The target was a DUF86 domain-containing protein from Gammaproteobacteria.

Target sequence: MPDSYYLSAIRLNAKTYQSELNELHDILAQRNLSTFEYRAAERALQVSIETAIGVAKHWAKSLSGMSPSEAYQAFEVISQHQHLNLEQLTNWRKVIGLRNALVHDYLNIDPNIVRSIIAQNYYQQIFDFITQGTRALESV

Starting nanobody, numbered sequentially along the chain: QLQLVESGGGLVQAGGSMRLSCAASRNVEDMYVGWHRQAPGKQRELVAKIFWGFTYYADSVKGRFTISRDNTKNTVYLQMNSLKVEDTAVYYCAAKIGFRSSDYWGQGTQVTVSS

Structure prediction before any mutation:
Amino acid sequence: MPDSYYLSAIRLNAKTYQSELNELHDILAQRNLSTFEYRAAERALQVSIETAIGVAKHWAKSLSGMSPSEAYQAFEVISQHQHLNLEQLTNWRKVIGLRNALVHDYLNIDPNIVRSIIAQNYYQQIFDFITQGTRALESV
Amino acid sequence: QLQLVESGGGLVQAGGSMRLSCAASRNVEDMYVGWHRQAPGKQRELVAKIFWGFTYYADSVKGRFTISRDNTKNTVYLQMNSLKVEDTAVYYCAAKIGFRSSDYWGQGTQVTVSS
């Protein structure tokens, strides 16, 4: 089980990235992102998703006794224990697909997709999950 | 290597609905898949695209058209509602691996909207 220091560090880092994405959301409401700002958006999304996957793997291990090797498997286990509904699970398949695109240098991501995610606050579900998962891990 | 086959086009009255299908020869969840259209005498234009379930729509079709994907059938759909005469075009399915890579194209399906 992850200790309380690990969980506190996760929450602090998540709060930082959420604040960065909120700022980028506010910028995008007024003007388009600069190239530099756009790259910051990609990085903040990538790191936030990786953080959520790490939390999901710890949480799935606490529920099933085994650490899933695949990112999506972790969310499936959490859903099987009724902590995510089917709509949320489907959304996590989308989010993991986005992470895969963000890490592949030869597969350019469409900037309109990234901008849409930020403009519509779609990224907030990532941080909602991190909060939910770290709380669950504290309660063991 | 990737083959795309459009179907579902035809004649429809203005205000009607129609669903186009793009059957792919492999899973395309990790690809950008889009619908483009070309009206007589006009250039081909992007109508909608989907990537991992994230969608984009041209302004002219927002709220009327919906793109979706069925991974079990390797098929991408374009649901077209509230059709207008100006939606008359040949509709093409296209797919690409990366945003800047070359497209694979289908042969097209005619949609004709009559008043």

None of these binders was made or tested, so all structures and binding effects are predictions.

Trial 1, Y32K+G98A, was predicted to bind more weakly than the starting design, which served as the first reference. It replaced an aromatic ring in the binder's CDR1 with a flexible, positively charged chain and added a methyl group in CDR3. Neither design could be placed reliably on the target, so no contacts explained the difference.

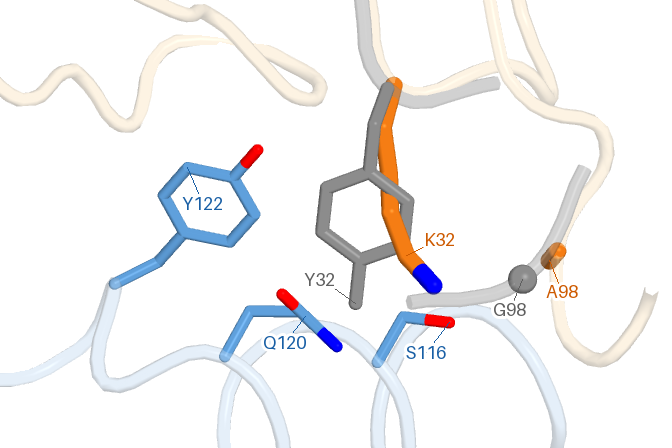
Y32K+G98A with target S116, Q120 and Y122, the old binder overlaid on the new pose, with old side chains in gray, new ones in orange and target residues in blue. Throughout, dashed lines are the polar contacts of just the one model drawn; some don't hold up in repeat predictions, and the text doesn't count them.

In trial 2, Y32L+F99G, computed binding went down. The binder gave up aromatic rings in both CDR1 and CDR3, for leucine and glycine respectively. The binding geometry was again uncertain before and after, and the loss could not be assigned to either edit.

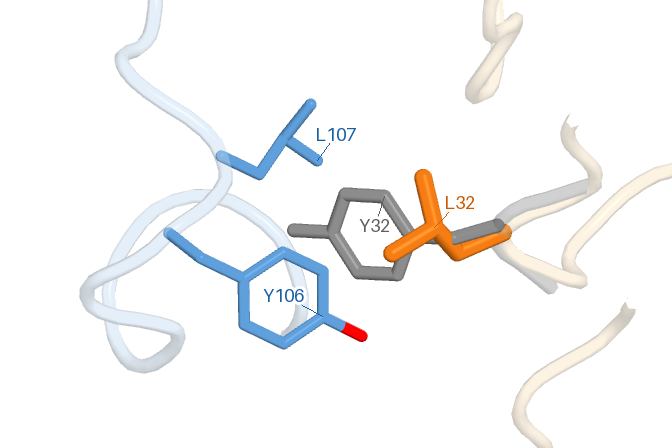
Y32L with target Y106 and L107, the old binder overlaid on the new pose.

Trial 3, T55P, brought a large predicted gain. The nanobody now had a defined position on the target, with P55 in CDR2 making a backbone hydrogen bond to target S116 and resting against target Y122, both helical residues. Proline restricts the backbone and offers a compact nonpolar ring, so it may have held the loop in a shape that suited this surface. T55P was carried forward in the new reference.

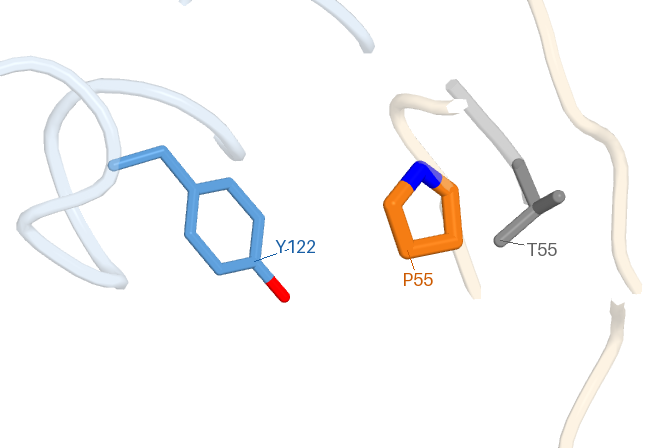
T55P with target Y122.

With P55R in trial 4, computed binding fell sharply. The reference's contacts with target S116 and Y122 gave way to a model with no dependable placement. A long, charged arginine probably supplied neither the backbone restraint nor the close fit of proline.

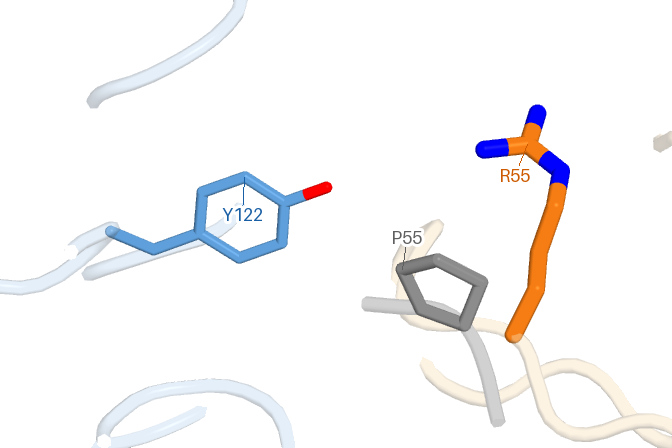
P55R with target Y122.

Trial 5, Y32V+R100N, was predicted to bind much more weakly. In the reference, binder Y32 lay against target D110 and hydrogen-bonded to its backbone, while R100 in CDR3 only grazed target L107 and N108. The variant had no settled orientation. Valine lacks tyrosine's reach and hydroxyl, which made Y32V the more plausible cause, although the edits were not separated.

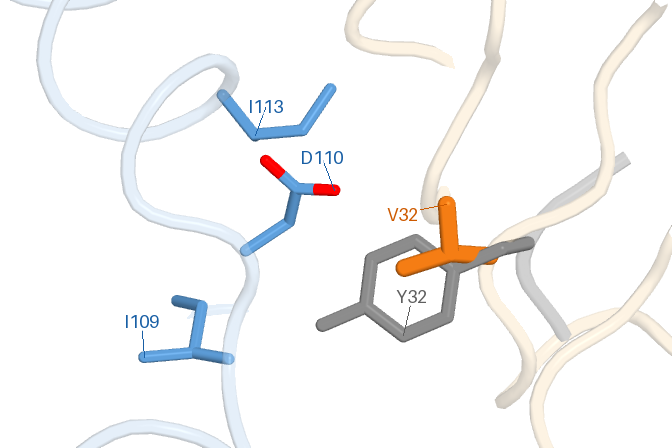
Y32V with target I109, D110 and I113.

Trial 6 combined Y32N+Y56D and gave a large predicted loss. It removed both the CDR1 tyrosine at target D110 and the CDR2 tyrosine that leaned on target N112, and the complex could no longer be modelled with confidence. Asparagine and aspartate can form hydrogen bonds, but were perhaps too short and polar to stand in for the rings. Either edit, or both, could have been responsible.

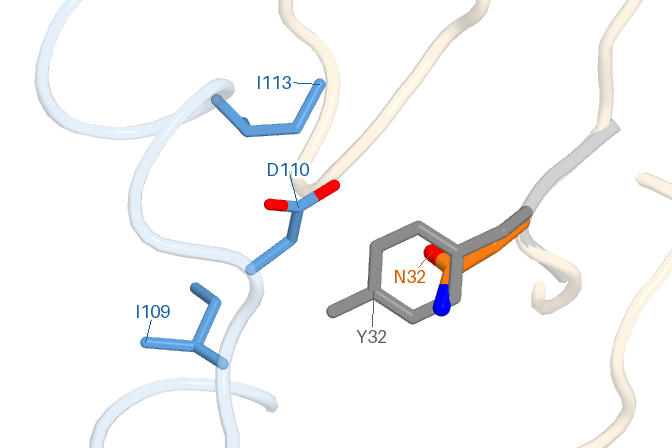
Y32N with target I109, D110 and I113, the variant overlaid on the reference pose.

F54W, in trial 7, lowered computed binding. F54 in the binder's CDR2 had sat against target K94, V95, L98 and I117, a largely nonpolar patch. Tryptophan added a hydrogen bond to the K94 backbone and reached target I113 and Y122, but left L98. Next door, binder P55 lost its hold on target S116 and Y122. The larger ring seemed to have made its new contacts at its neighbour's expense.

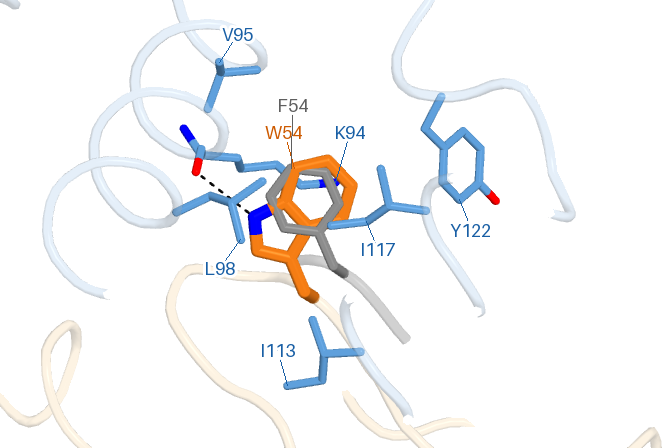
F54W with target K94, V95, L98, I113, I117 and Y122.

Trial 8, P55D, came out as a predicted loss. Aspartate kept the backbone hydrogen bond to target S116 but no longer lay against target Y122. A main-chain bond does not require a particular side chain, and the result suggested that proline's value also lay in its ring, through packing, rigidity or both.

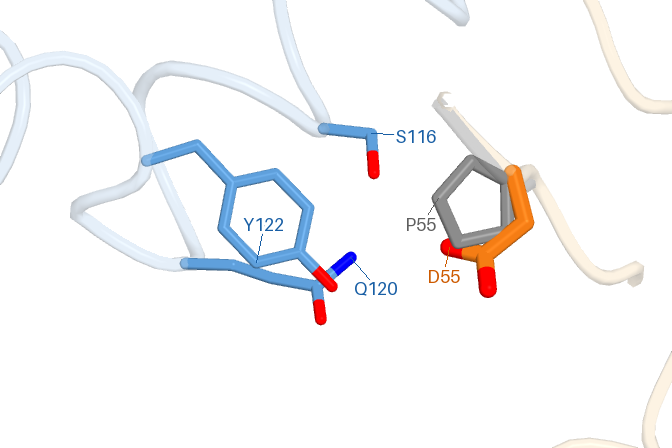
P55D with target S116, Q120 and Y122.

In trial 9, F99W left computed binding about the same. At this CDR3 position, both rings lay along target N108, I109, D110 and P111, where a loop runs into a helix. The site apparently had room for a larger aromatic group but offered it no new partners. The reference kept F99.

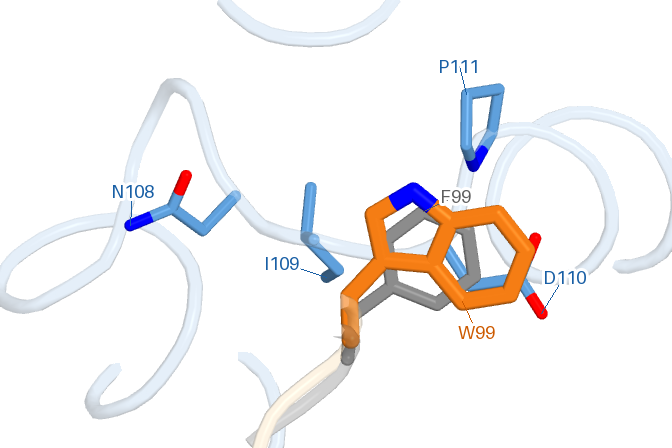
F99W with target N108, I109, D110 and P111.

The variant in trial 10, F51M, was predicted to bind more weakly. Binder F51, in CDR2, had spanned target A101 and I113, whereas methionine kept only I113. Elsewhere, binder W52 gained contact with target L98 and A101, and binder R100 formed a hydrogen bond to the backbone of target L107. These additions apparently did not make up for the loss of a broad, rigid ring.

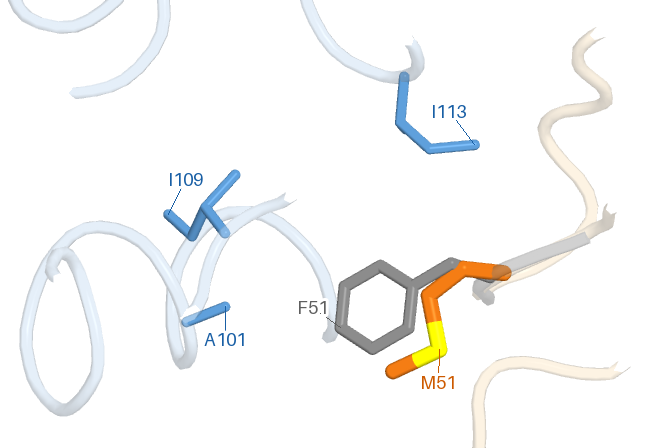
F51M with target A101, I109 and I113.

Trial 11, F54N, sent computed binding steeply down. The phenyl ring that had covered target K94, V95, L98 and I117 became a small polar amide, and the binder lost its defined placement. Burying an amide against mostly hydrocarbon side chains costs it hydrogen bonds to water, a likely reason for the poor match.

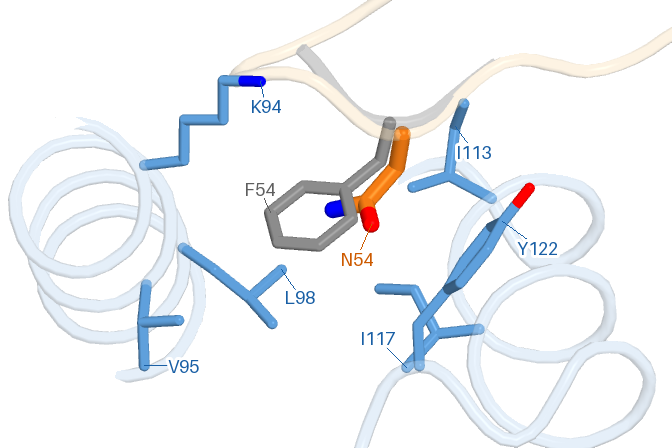
F54N with target K94, V95, L98, I113, I117 and Y122, the variant overlaid on the reference pose.

F54M in trial 12 also produced a large predicted loss. Methionine is nonpolar like the ring it replaced, yet the model gave no trustworthy arrangement against the patch around target L98 and I117. Hydrophobicity alone therefore seemed insufficient at binder position 54, where a flexible chain may have lacked the necessary shape.

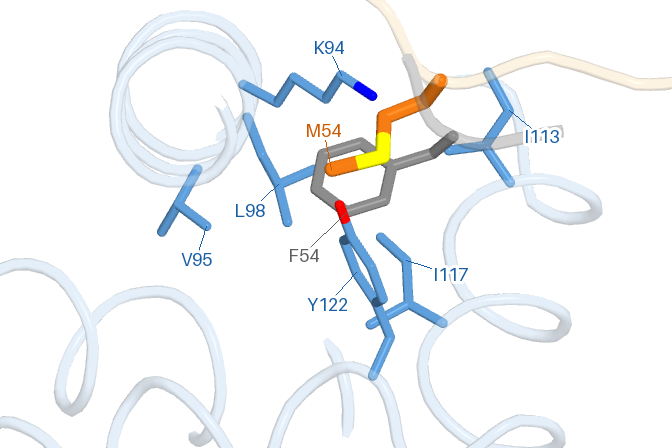
F54M with target K94, V95, L98, I113, I117 and Y122.

Trial 13, F51L, was predicted to bind far more weakly. Where phenylalanine had met target A101 and I113, the leucine variant had no reliable geometry to inspect. Together with F51M, this pointed to a preference for a flat aromatic face at binder position 51. The contacts did not explain why leucine fared worse than methionine.

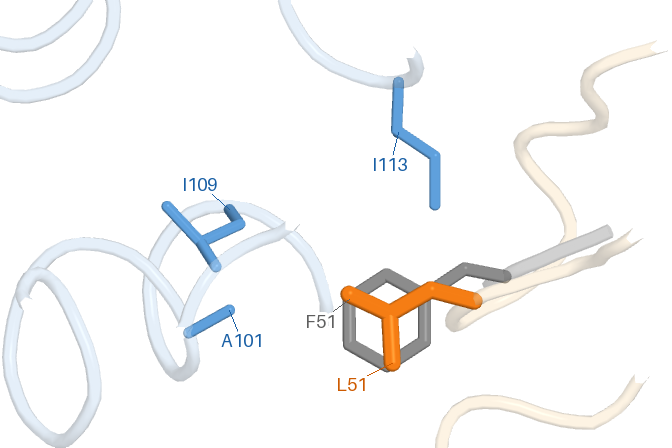
F51L with target A101, I109 and I113.

In trial 14, P55F, computed binding dropped by a wide margin. The backbone hydrogen bond to target S116 survived, but phenylalanine did not take over proline's contact with target Y122. With threonine, arginine, aspartate and phenylalanine all behind proline, its compact, constrained shape looked more important than charge or nonpolar bulk.

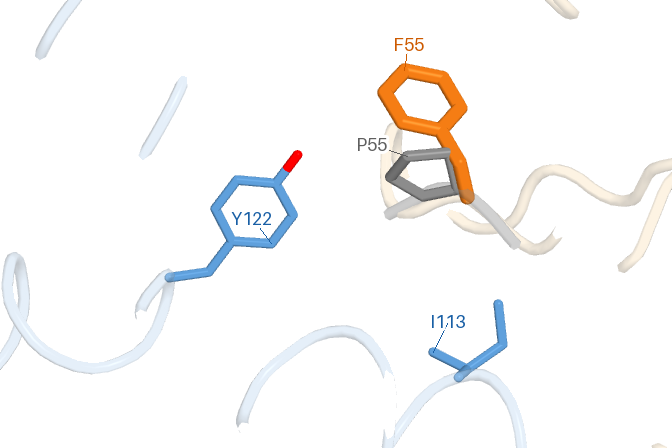
P55F with target I113 and Y122.

Trial 15, K49T+F99Y, was predicted to bind more tightly. K49 in the binder's CDR2 had formed a salt bridge with target D110, while the shorter threonine only brushed D110 and I113. In CDR3, tyrosine stayed against target I109, D110 and P111 but no longer covered N108. These contacts did not account for the gain, and neither edit could be credited alone, though the salt bridge was evidently dispensable in this pairing. Both edits joined T55P in the reference.

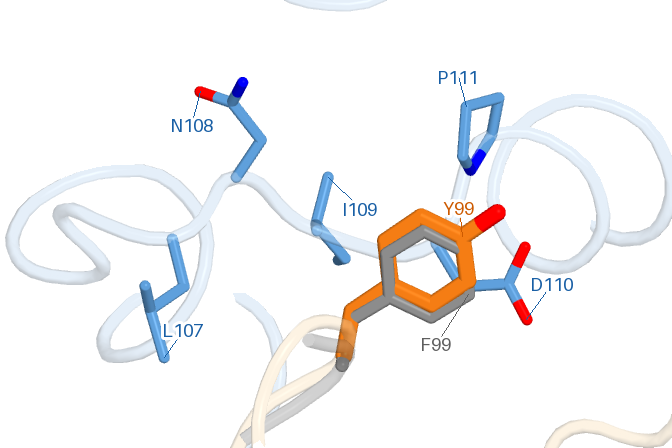
F99Y with target L107, N108, I109, D110 and P111.

With F54V in trial 16, computed binding went up. In the current reference, binder F54 touched target K94, V95, L98, I117 and Y122. Valine let go of K94 and V95, kept the others and picked up I113 and S116, while binder F51 and W52 both gained contact with target L98. A compact, branched side chain may have let CDR2 settle closer, without tryptophan's bulk, asparagine's polarity or methionine's flexibility, although those were tried before K49T+F99Y. F54V was carried forward.

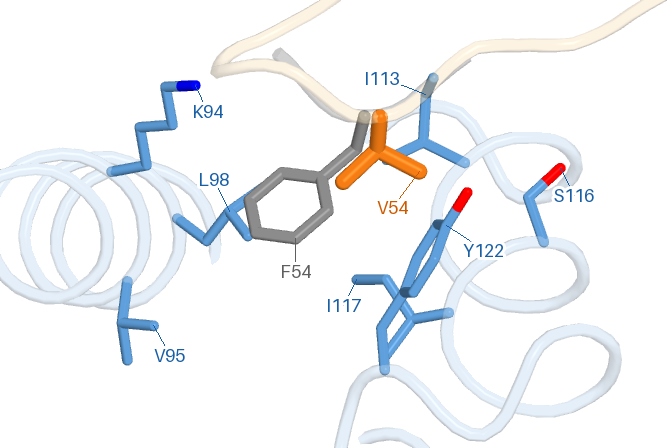
F54V with target K94, V95, L98, I113, S116, I117 and Y122.

Trial 17, G53E, resulted in a large predicted loss. G53 in the binder's CDR2 had made only glancing contact with target K94. Glutamate could in principle pair with that lysine, but the variant could not be positioned with any certainty. The loop may have needed a backbone conformation that favors glycine, or had no room for a side chain there. The reference kept G53.

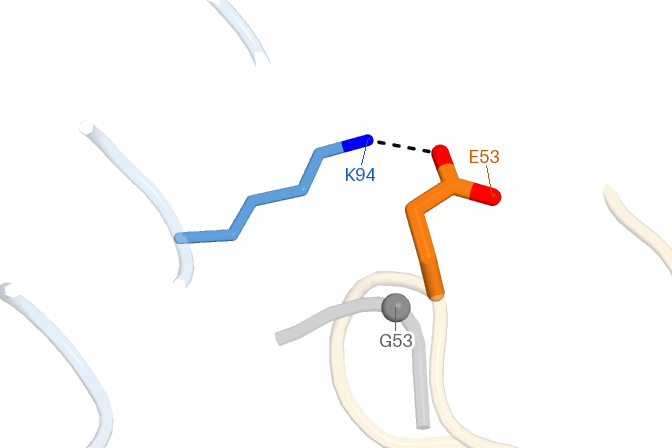
G53E with target K94.

The best design overall was that of trial 16, carrying K49T+F54V+T55P+F99Y. It was predicted to bind far more tightly than the starting nanobody, and its interface was modelled with moderate confidence.

Final sequence: QLQLVESGGGLVQAGGSMRLSCAASRNVEDMYVGWHRQAPGKQRELVATIFWGVPYYADSVKGRFTISRDNTKNTVYLQMNSLKVEDTAVYYCAAKIGYRSSDYWGQGTQVTVSS

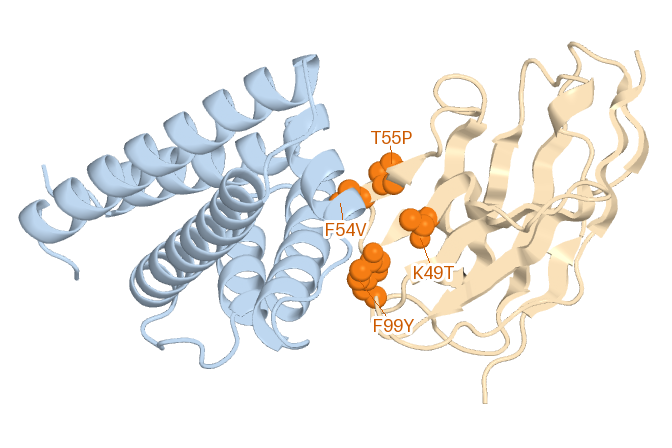
The final complex, with the target in pale blue, the binder in pale orange and the side chains that differ from the start as orange spheres.

The predictions favored a binder whose CDR2 fitted closely against the target's largely nonpolar helical surface. Proline at binder position 55, beside target S116 and Y122, gave the clearest benefit. Position 54 did best with a compact valine among target L98, I113, S116, I117 and Y122, and position 51 with phenylalanine over target L98, A101, I109 and I113. Glycine was preferred to glutamate at 53. Binder W52 lay on target K94, G97 and L98, and binder E29 formed a salt bridge with target R93, though neither was varied.

Around the target's D110 loop, the favored designs presented aromatic rings: binder Y32 bonded to the D110 backbone, Y56 on target N112, and Y99 along target I109 to P111. Position 99 also accepted phenylalanine or tryptophan, while the evidence for Y32, Y56 and threonine at 49 came only from paired edits. The predictions argued against replacing P55, trading F51 for an aliphatic chain, putting a bulkier, polar or flexible residue at 54, and adding a hydrogen bond at the cost of the neighbouring CDR2 fit.